Shaping a minibinder against a VRR-NUC domain protein

The target is a VRR-NUC domain-containing protein from Bacilli, possibly a single domain of it. Its site combines a helix bearing lysines and hydrophobic side chains, a polar loop, and a patch of acidic and aromatic residues.

Target sequence: MRESQFQKKVIDYLKSKNVWHVKYWAGSQFTKEGVPDILACIDGTFHGIELKTDIGKPSKLQLFNIKKIKESGGEAYILRPRDFEEWKGEWFLE

Starting minibinder, 87 residues: QSKKSSSSNLPWNYNEPKTREEIYADGVEMIGEFLDELDREGYDPERDRQRVQDFLDILRDFARSNNVPDFEEDLISIFRRLLALRQ

The two are predicted to dock like this:
């Protein structure tokens, strides 16, 4: 699955759960480097979600941002298509 | 659901300990990644001024967060020298 196809799948799921989210657009003079692709508020917790294909590798900047978000009390991680079902179960239990 | 995240069934966990040499290499790689991004967009010193300042703060935070404050000056020096080659 290409990353863009997976992004649509994740965003559609977040919409279906009425989760506040935004796709982070890099490349302006006011943006920070290595910020996760999707920022979301899930059950009152900040989530930084970096999307990769099953074979994609995160950059060191992305990994450092993940570390900083977690140190601040949020959640942040790499999400791959193979993780999608487990990710839904982890954060969206009813 | 617990706010403290010691329990996770996600397949990827980035809490693995690193040596000082690995931390330094990560810092240098972060510099390369940032500079590659600037090059890809066509670096403009005036347009990108705030991004450069923000990245300097990232390098300072990196040294502090990894408990290697002695790396800060060296990483910043490397970054400034490499950035200057693009001006």
């Amino acid at each position: 699955m290409r990353e863009s196809q997976f992004q649509k799948k994740v965003i559609d799921y977040l919409k279906s759960k009425n989760v506040w989210h935004v796709k982070y657009w890099a490349g302006s003079q006011f943006t920070k480097e290595g910020v996760p692709d999707i920022l979301a508020c899930i059950d009152g917790t900040f989530h930084g979600i970096e999307l990769k294909t099953d074979i994609g590798k995160p950059s060191k900047l992305q990994l450092f941002n993940i570390k900083k978000i977690k140190e601040s009390g949020g959640e942040a991680y790499i999400l791959r298509p193979r993780d999608f079902e487990e990710w839904k179960g982890e954060w969206f239990l009813e | 659901q617990s706010k403290k995240s010691s329990s996770s069934n996600l397949p990827w966990n980035y809490n693995e300990p690193k040596t000082r040499e690995e931390i330094y290499a990560d810092g240098v790689e972060m510099i390369g990644e940032f500079l590659d991004e600037l090059d890809r967009e066509g670096y403009d010193p005036e347009r990108d001024r705030q991004r450069v300042q923000d990245f300097l703060d990232i390098l300072r935070d990196f040294a502090r967060s990894n408990n290697v404050p002695d790396f800060e000056e060296d990483l910043i020096s490397i970054f400034r020298r490499l950035l200057a080659l693009r001006q």

Every structure here is computed, and every verdict on binding is a prediction from the modelled interface rather than a measurement.

At the start, the binder's first helix lies against target Lys60 and Leu61, and its second gathers around target Phe64. Each trial mutates the best design so far, called the reference.

Trial 1. Does W12I + F62R give the binder better predicted affinity than the reference has?

Result: No, predicted affinity is poorer. Binder Trp12, in a loop, only grazes target Leu63 and Ile78, while Phe62, in the binder's second helix, rests on target Phe64. The variant has no reliable pose. Putting a charge against that aromatic ring is a plausible cost, but the smaller side chain at position 12 may also matter.

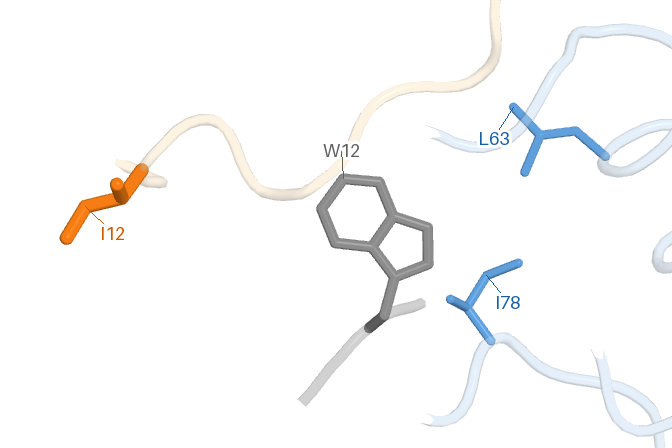
W12I near target Leu63 and Ile78, with the variant laid onto the earlier pose, the old side chain gray, the new one orange and target residues blue. Dashes in these pictures mark polar contacts in a single prediction; the discussion ignores those that don't recur across predictions.

Trial 2. What's the likely effect of M30L + Q50R?

Result: A loss in binding is predicted. Met30, in the binder's first helix, touches target Lys60, Leu61 and Phe64, while Gln50, in its second, only brushes target Gln29. The variant cannot be placed with confidence. Branched leucine may fit less well than flexible methionine, though the arginine could share the blame.

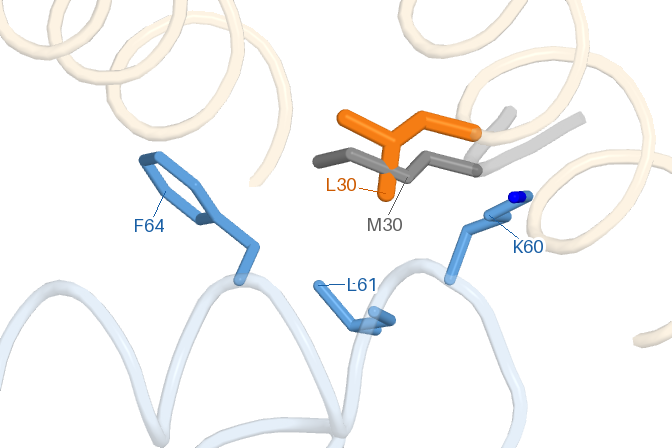
M30L beside target Lys60, Leu61 and Phe64.

Trial 3. How does the binder with E37I + I58M compare with the reference?

Result: It probably outperforms the reference, and both mutations carry forward. In the binder's first helix, Glu37 hardly reaches target Glu33, whereas Ile37 sits against it. In its second, Ile58 touches target Phe64, and Met58 adds target Leu61. Binder Glu33 also settles against Leu61, and binder Ser65 gains a hydrogen bond to target Glu71. Removing an acid near another acid and extending a hydrophobic side chain could both help.

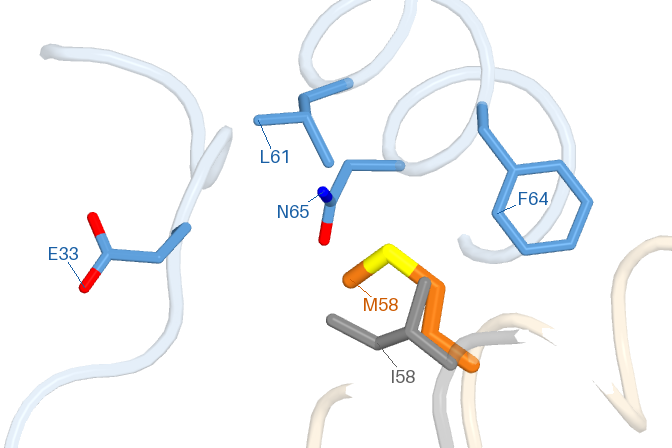
I58M with target Glu33, Leu61, Phe64 and Asn65.

Trial 4. If we introduce L10F + D61E, does binding go down?

Result: No, it is predicted to hold steady, and the reference stays. In the binder's loop, Leu10 grazes target Glu90, while Phe10 lies against Glu90 and Trp91. In its second helix, Glu61 keeps Asp61's contact with target Phe64 but not with Lys68, and binder Ser65 loses its hydrogen bond to that lysine. The gains and losses may cancel.

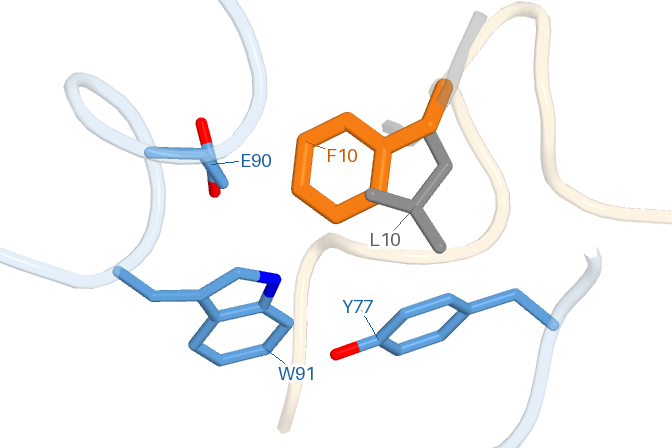
L10F near target Tyr77, Glu90 and Trp91.

Trial 5. Does L10K + N13H improve on the reference's modelled affinity?

Result: Yes, predicted affinity is better, and this becomes the reference. Where binder Leu10 only skims the target, Lys10 forms salt bridges with target Glu86 and Glu90. In the same loop, Asn13 has no steady partner, but His13 hydrogen-bonds to target Lys70. Binder Pro11 now meets target Asp83, and binder Trp12 touches target Glu86 and makes a backbone-to-backbone hydrogen bond with target Ile78. Complementary charge plausibly helps seat the loop on this acidic patch.

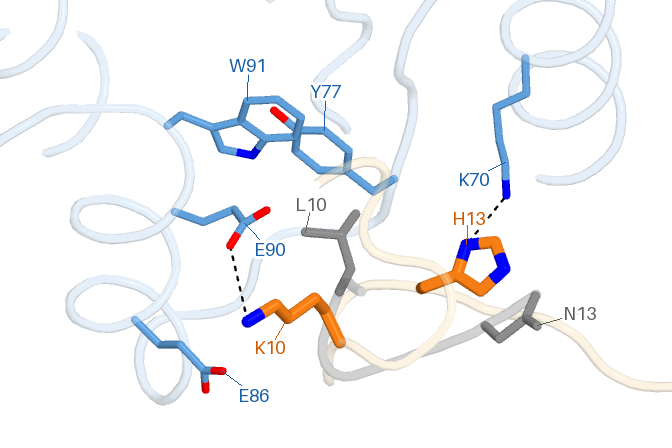
L10K + N13H with target Lys70, Tyr77, Glu86, Glu90 and Trp91.

Trial 6. What's the likely effect of D26S + E29W?

Result: Binding is predicted to weaken. Both positions, in the binder's first helix, face target Lys60. Asp26 forms a salt bridge with it, which short, neutral Ser26 cannot, and Trp29 leans on the lysine as Glu29 does. Binder Glu16 gains a salt bridge to target Lys67, but binder Lys10 loses one to target Glu86. Stripping two negative charges from around Lys60 may explain the loss.

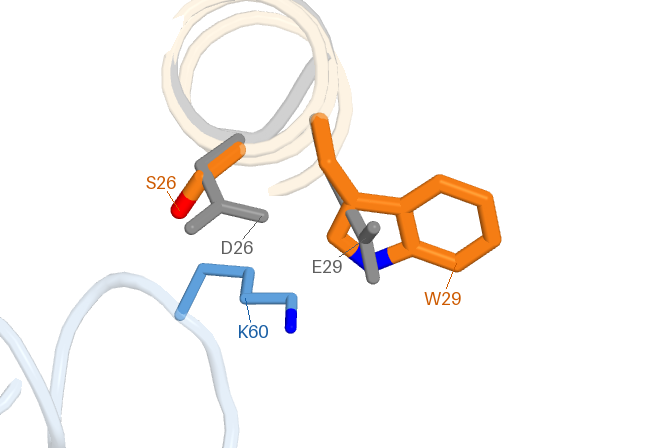
D26S + E29W around target Lys60.

Trial 7. How does the binder fare with E33T + N66H?

Result: It probably underperforms the reference by a wide margin. Glu33, in the binder's first helix, lies against target Ser59, Lys60 and Leu61 and hydrogen-bonds to the backbone of the last two. Thr33 keeps only a contact with Leu61. In the binder's second helix, His66 rests on target Lys67, which Asn66 only brushes. Binder Lys4 reaches target Trp91, but binder Ser65 loses its bond to target Glu71. A carboxylate suits the exposed backbone amides at the start of a helix, and threonine is probably too short to substitute.

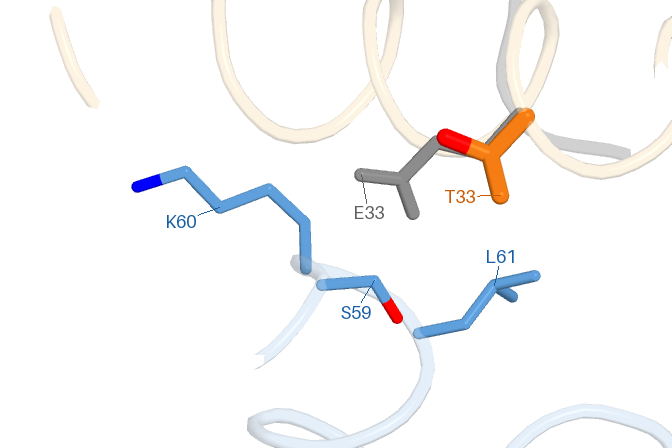
E33T beside target Ser59, Lys60 and Leu61.

Trial 8. If we introduce S6E + Y24R, does binding go down?

Result: No, it is expected to hold steady, and neither mutation is kept. Ser6, in the binder's loop, grazes target Glu75 and Glu90, and Glu6 finds no lasting contact. Position 24, in the binder's first helix, has no steady partner as tyrosine or arginine. Both positions seem peripheral.

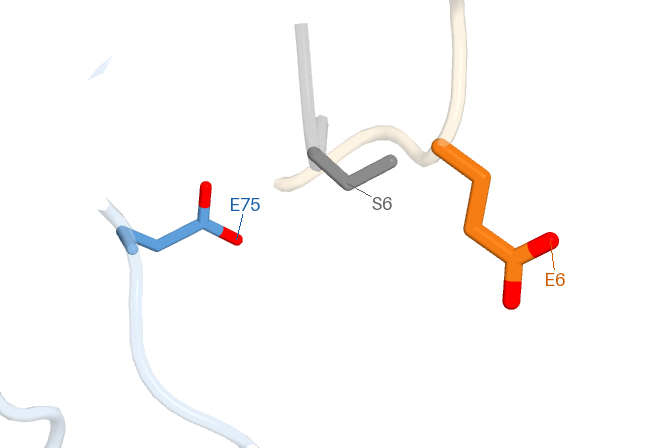
S6E near target Glu75.

Trial 9. Does S6E + S7N give better computed affinity than the reference has?

Result: No, predicted affinity is about equal, so the reference stands. Both serines in the binder's loop only skim target Glu75, and neither replacement holds a steady contact. There is apparently little here to lose.

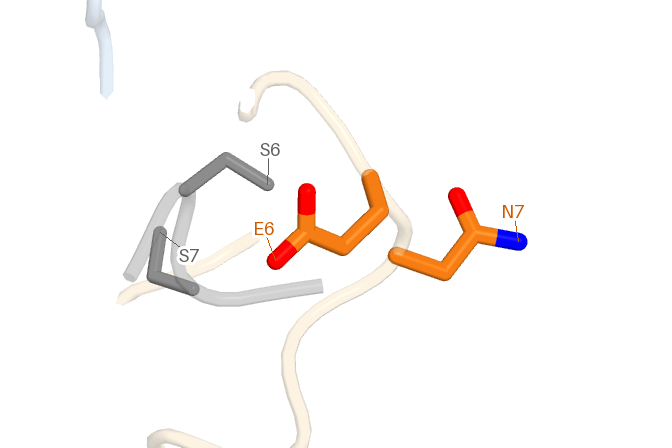
S6E + S7N, with the old binder laid onto the new pose and no target residue close enough to draw.

Trial 10. What's the likely effect of D26Y + R51S?

Result: A large loss in binding is expected. Binder Asp26 pairs with target Lys60, while Arg51, in the binder's second helix, touches target Gln29 and forms a salt bridge with target Glu33. The variant has no dependable pose, so its contacts are unknown. Losing the charges behind two salt bridges at once is a reasonable explanation.

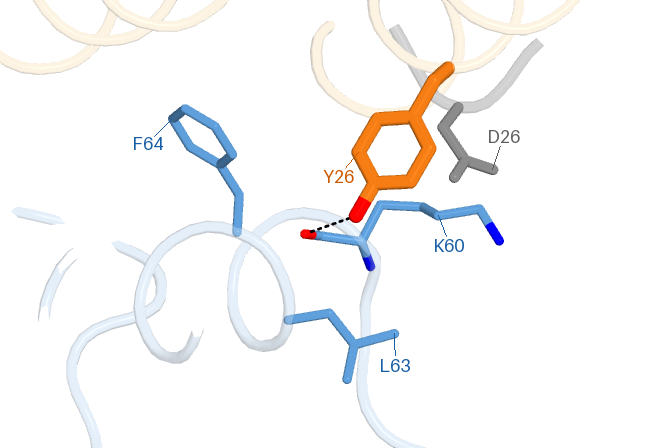
D26Y near target Lys60, Leu63 and Phe64.

Trial 11. How does the binder with W12Y + D26Y measure up?

Result: It probably falls far below the reference. Binder Trp12 spreads across target Tyr77, Glu86, Trp87 and Glu90 and bonds to the backbone of Ile78, whereas Tyr12 merely rests on Ile78. Binder Tyr26 touches target Lys60 and hydrogen-bonds to its backbone, but the salt bridge is gone. Binder Lys10 and Pro11 lose target Glu86 and Asp83 respectively, although binder Glu16 pairs with target Lys67. A loosened loop and the missing charge may both contribute.

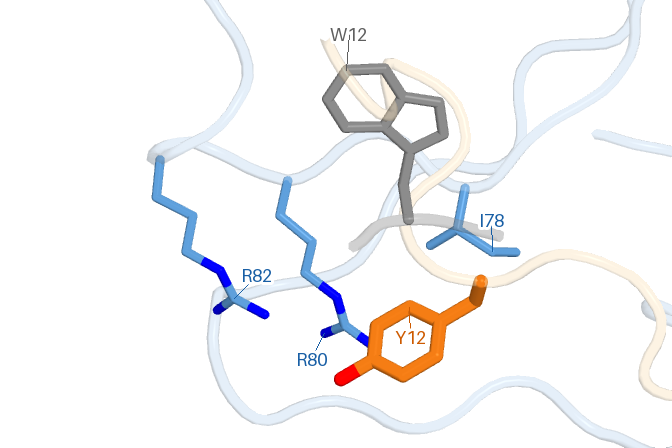
W12Y with target Ile78, Arg80 and Arg82, the old binder laid onto the new pose.

Trial 12. If we introduce S5H + W12K, does binding go down?

Result: Yes, it is predicted to drop. Position 5 in the binder's loop has no steady contact before or after. Lys12 keeps none of Trp12's contacts, the pose shifts, binder Lys10 loses both salt bridges, and binder Pro11 leaves target Asp83. Even beside an acidic patch, a positive charge seems a poor substitute for tryptophan's broad ring.

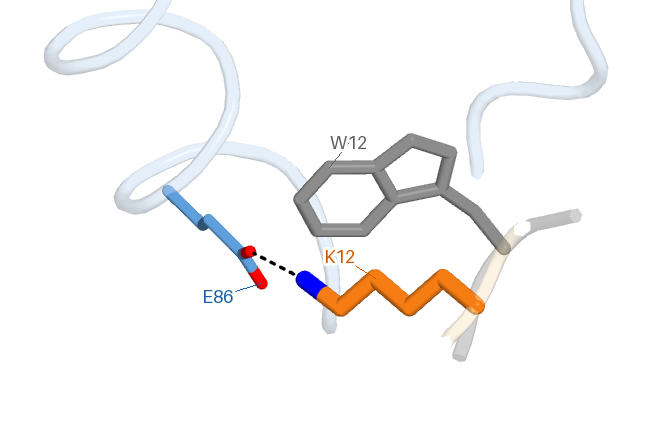
W12K near target Glu86, the old binder laid onto the new pose.

Trial 13. Does S7F + N66G raise predicted affinity above that of the reference?

Result: No, modelled affinity is poorer. Binder Ser7 hardly touches the target, while Phe7 lies against target Tyr77, Asp83, Glu86 and Trp87. Binder Gly66, like Asn66, only grazes target Lys67, but neighbouring Ser65 loses its contact with target Phe64 and its bond to target Glu71. Glycine may loosen the helix, though that bond also disappears in the His66 variant, so losing asparagine could itself matter.

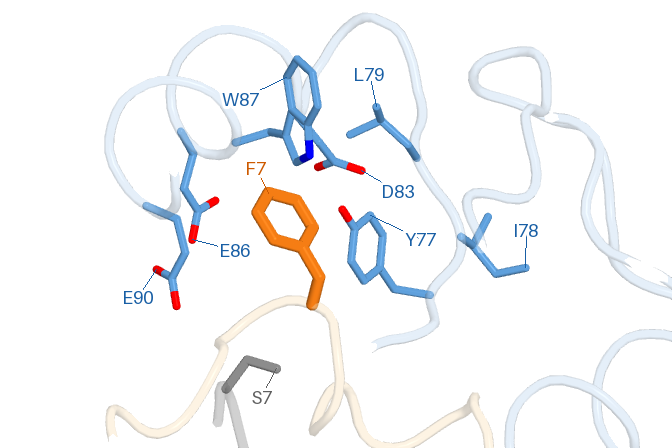
S7F with target Tyr77, Ile78, Leu79, Asp83, Glu86, Trp87 and Glu90, the old binder laid onto the new pose.

Trial 14. What's the likely effect of F34M + R51K?

Result: A gain in binding is predicted, and both mutations are kept. Met34, in the binder's first helix, touches target Glu33 as Phe34 does. Binder Lys51 preserves Arg51's contact with target Gln29 and its salt bridge with target Glu33, and adds hydrogen bonds to the backbone of target Ser28 and Thr31. Lysine's compact charged tip may fit this loop better, although the methionine could also contribute.

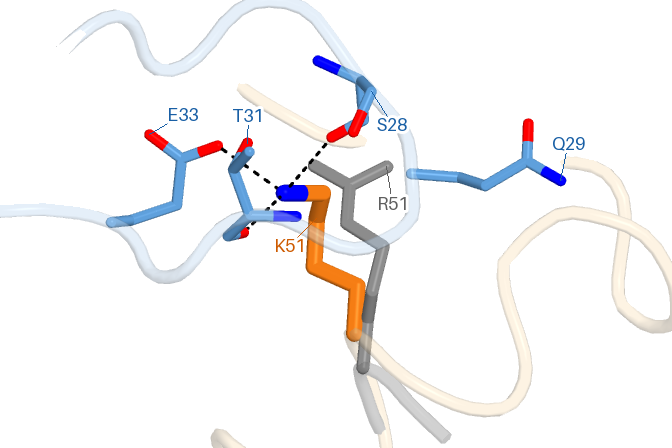
R51K beside target Ser28, Gln29, Thr31 and Glu33.

Trial 15. How does the binder with M30V + I37V compare with the reference?

Result: It probably does far worse. Binder Val30 keeps target Lys60 and Leu61 but, unlike Met30, misses Phe64. Binder Val37 still touches target Glu33. Binder Met58 also loses target Phe64, binder Met34 loses target Glu33, and binder Phe55 moves from target Leu61 to that glutamate. A new hydrogen bond from binder Glu33 to target Ser59 apparently cannot offset the poorer hydrophobic packing.

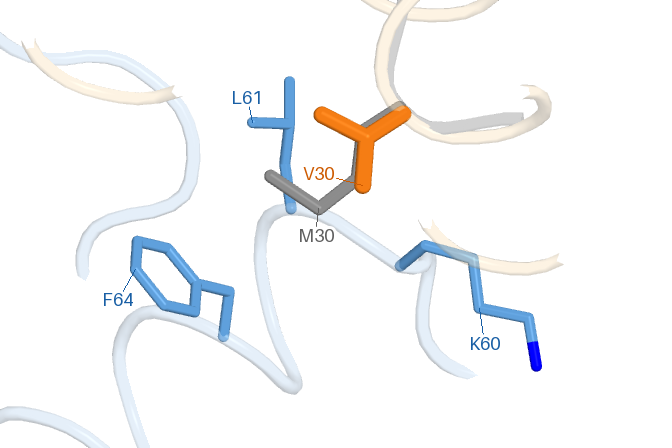
M30V beside target Lys60, Leu61 and Phe64.

Trial 16. If we introduce H13Y + D48Y, does binding go down?

Result: No, it is predicted to go up, and both mutations are kept. Binder His13 by now only brushes target Lys70, whereas Tyr13 hydrogen-bonds to target Glu75 and rests on Tyr77. In the binder's second helix, Asp48 has no steady partner, while Tyr48 meets target Gln29. Binder Lys51 settles against target Glu33, and binder Glu41 reaches target Gly27 but nears the like charge of that glutamate. Binder Pro11 and Met58 lose target Glu86 and Leu61 respectively. The tyrosines plausibly help by putting underused positions to work.

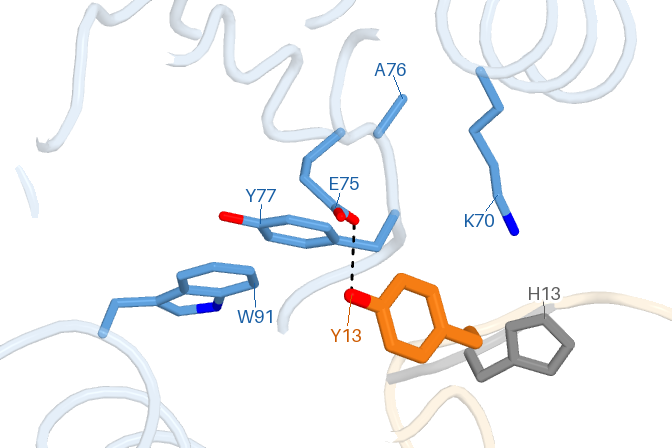
H13Y with target Lys70, Glu75, Ala76, Tyr77 and Trp91.

The best design overall carries L10K + N13Y + F34M + E37I + D48Y + R51K + I58M. It is predicted to bind far better than the start, with a confidently modelled interface.

Final sequence: QSKKSSSSNKPWYYNEPKTREEIYADGVEMIGEMLDILDREGYDPERYRQKVQDFLDMLRDFARSNNVPDFEEDLISIFRRLLALRQ

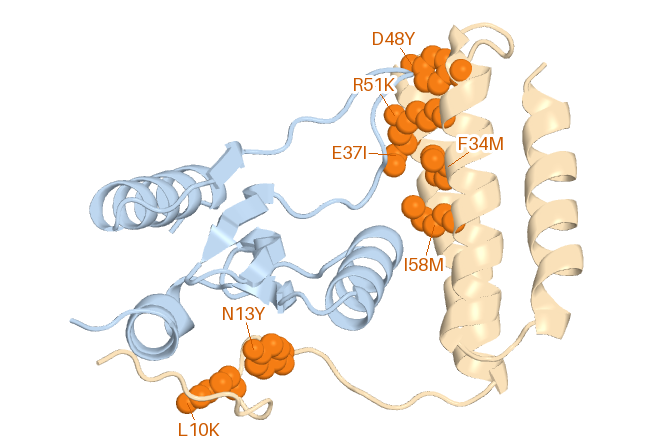
The final complex, with the target pale blue, the binder pale orange and side chains that differ from the start as orange spheres.

What does this target want from a binder? Because the mutations come in pairs, single-position preferences are inferences. The predictions favor hydrophobic cover for target Leu61 and Phe64, supplied by binder Met30, Phe55, Met58 and Phe62. Beside it, they favor binder Asp26 to pair with target Lys60, binder Glu33 to bond to the nearby backbone, and binder Ser65 to bond to target Lys68 and Glu71.

At the target's polar loop, they favor binder Lys51, flanked by nonpolar Met34 and Ile37 and aromatic Tyr48. At the acidic, aromatic patch, they favor binder Lys10 for charge, Trp12 for broad packing and Tyr13 for a ring that also hydrogen-bonds. They argue against shortening binder Met30 or Glu33, removing the charges at binder positions 26 and 51, or replacing binder Trp12 or Asn66, even when the variant picks up new contacts elsewhere.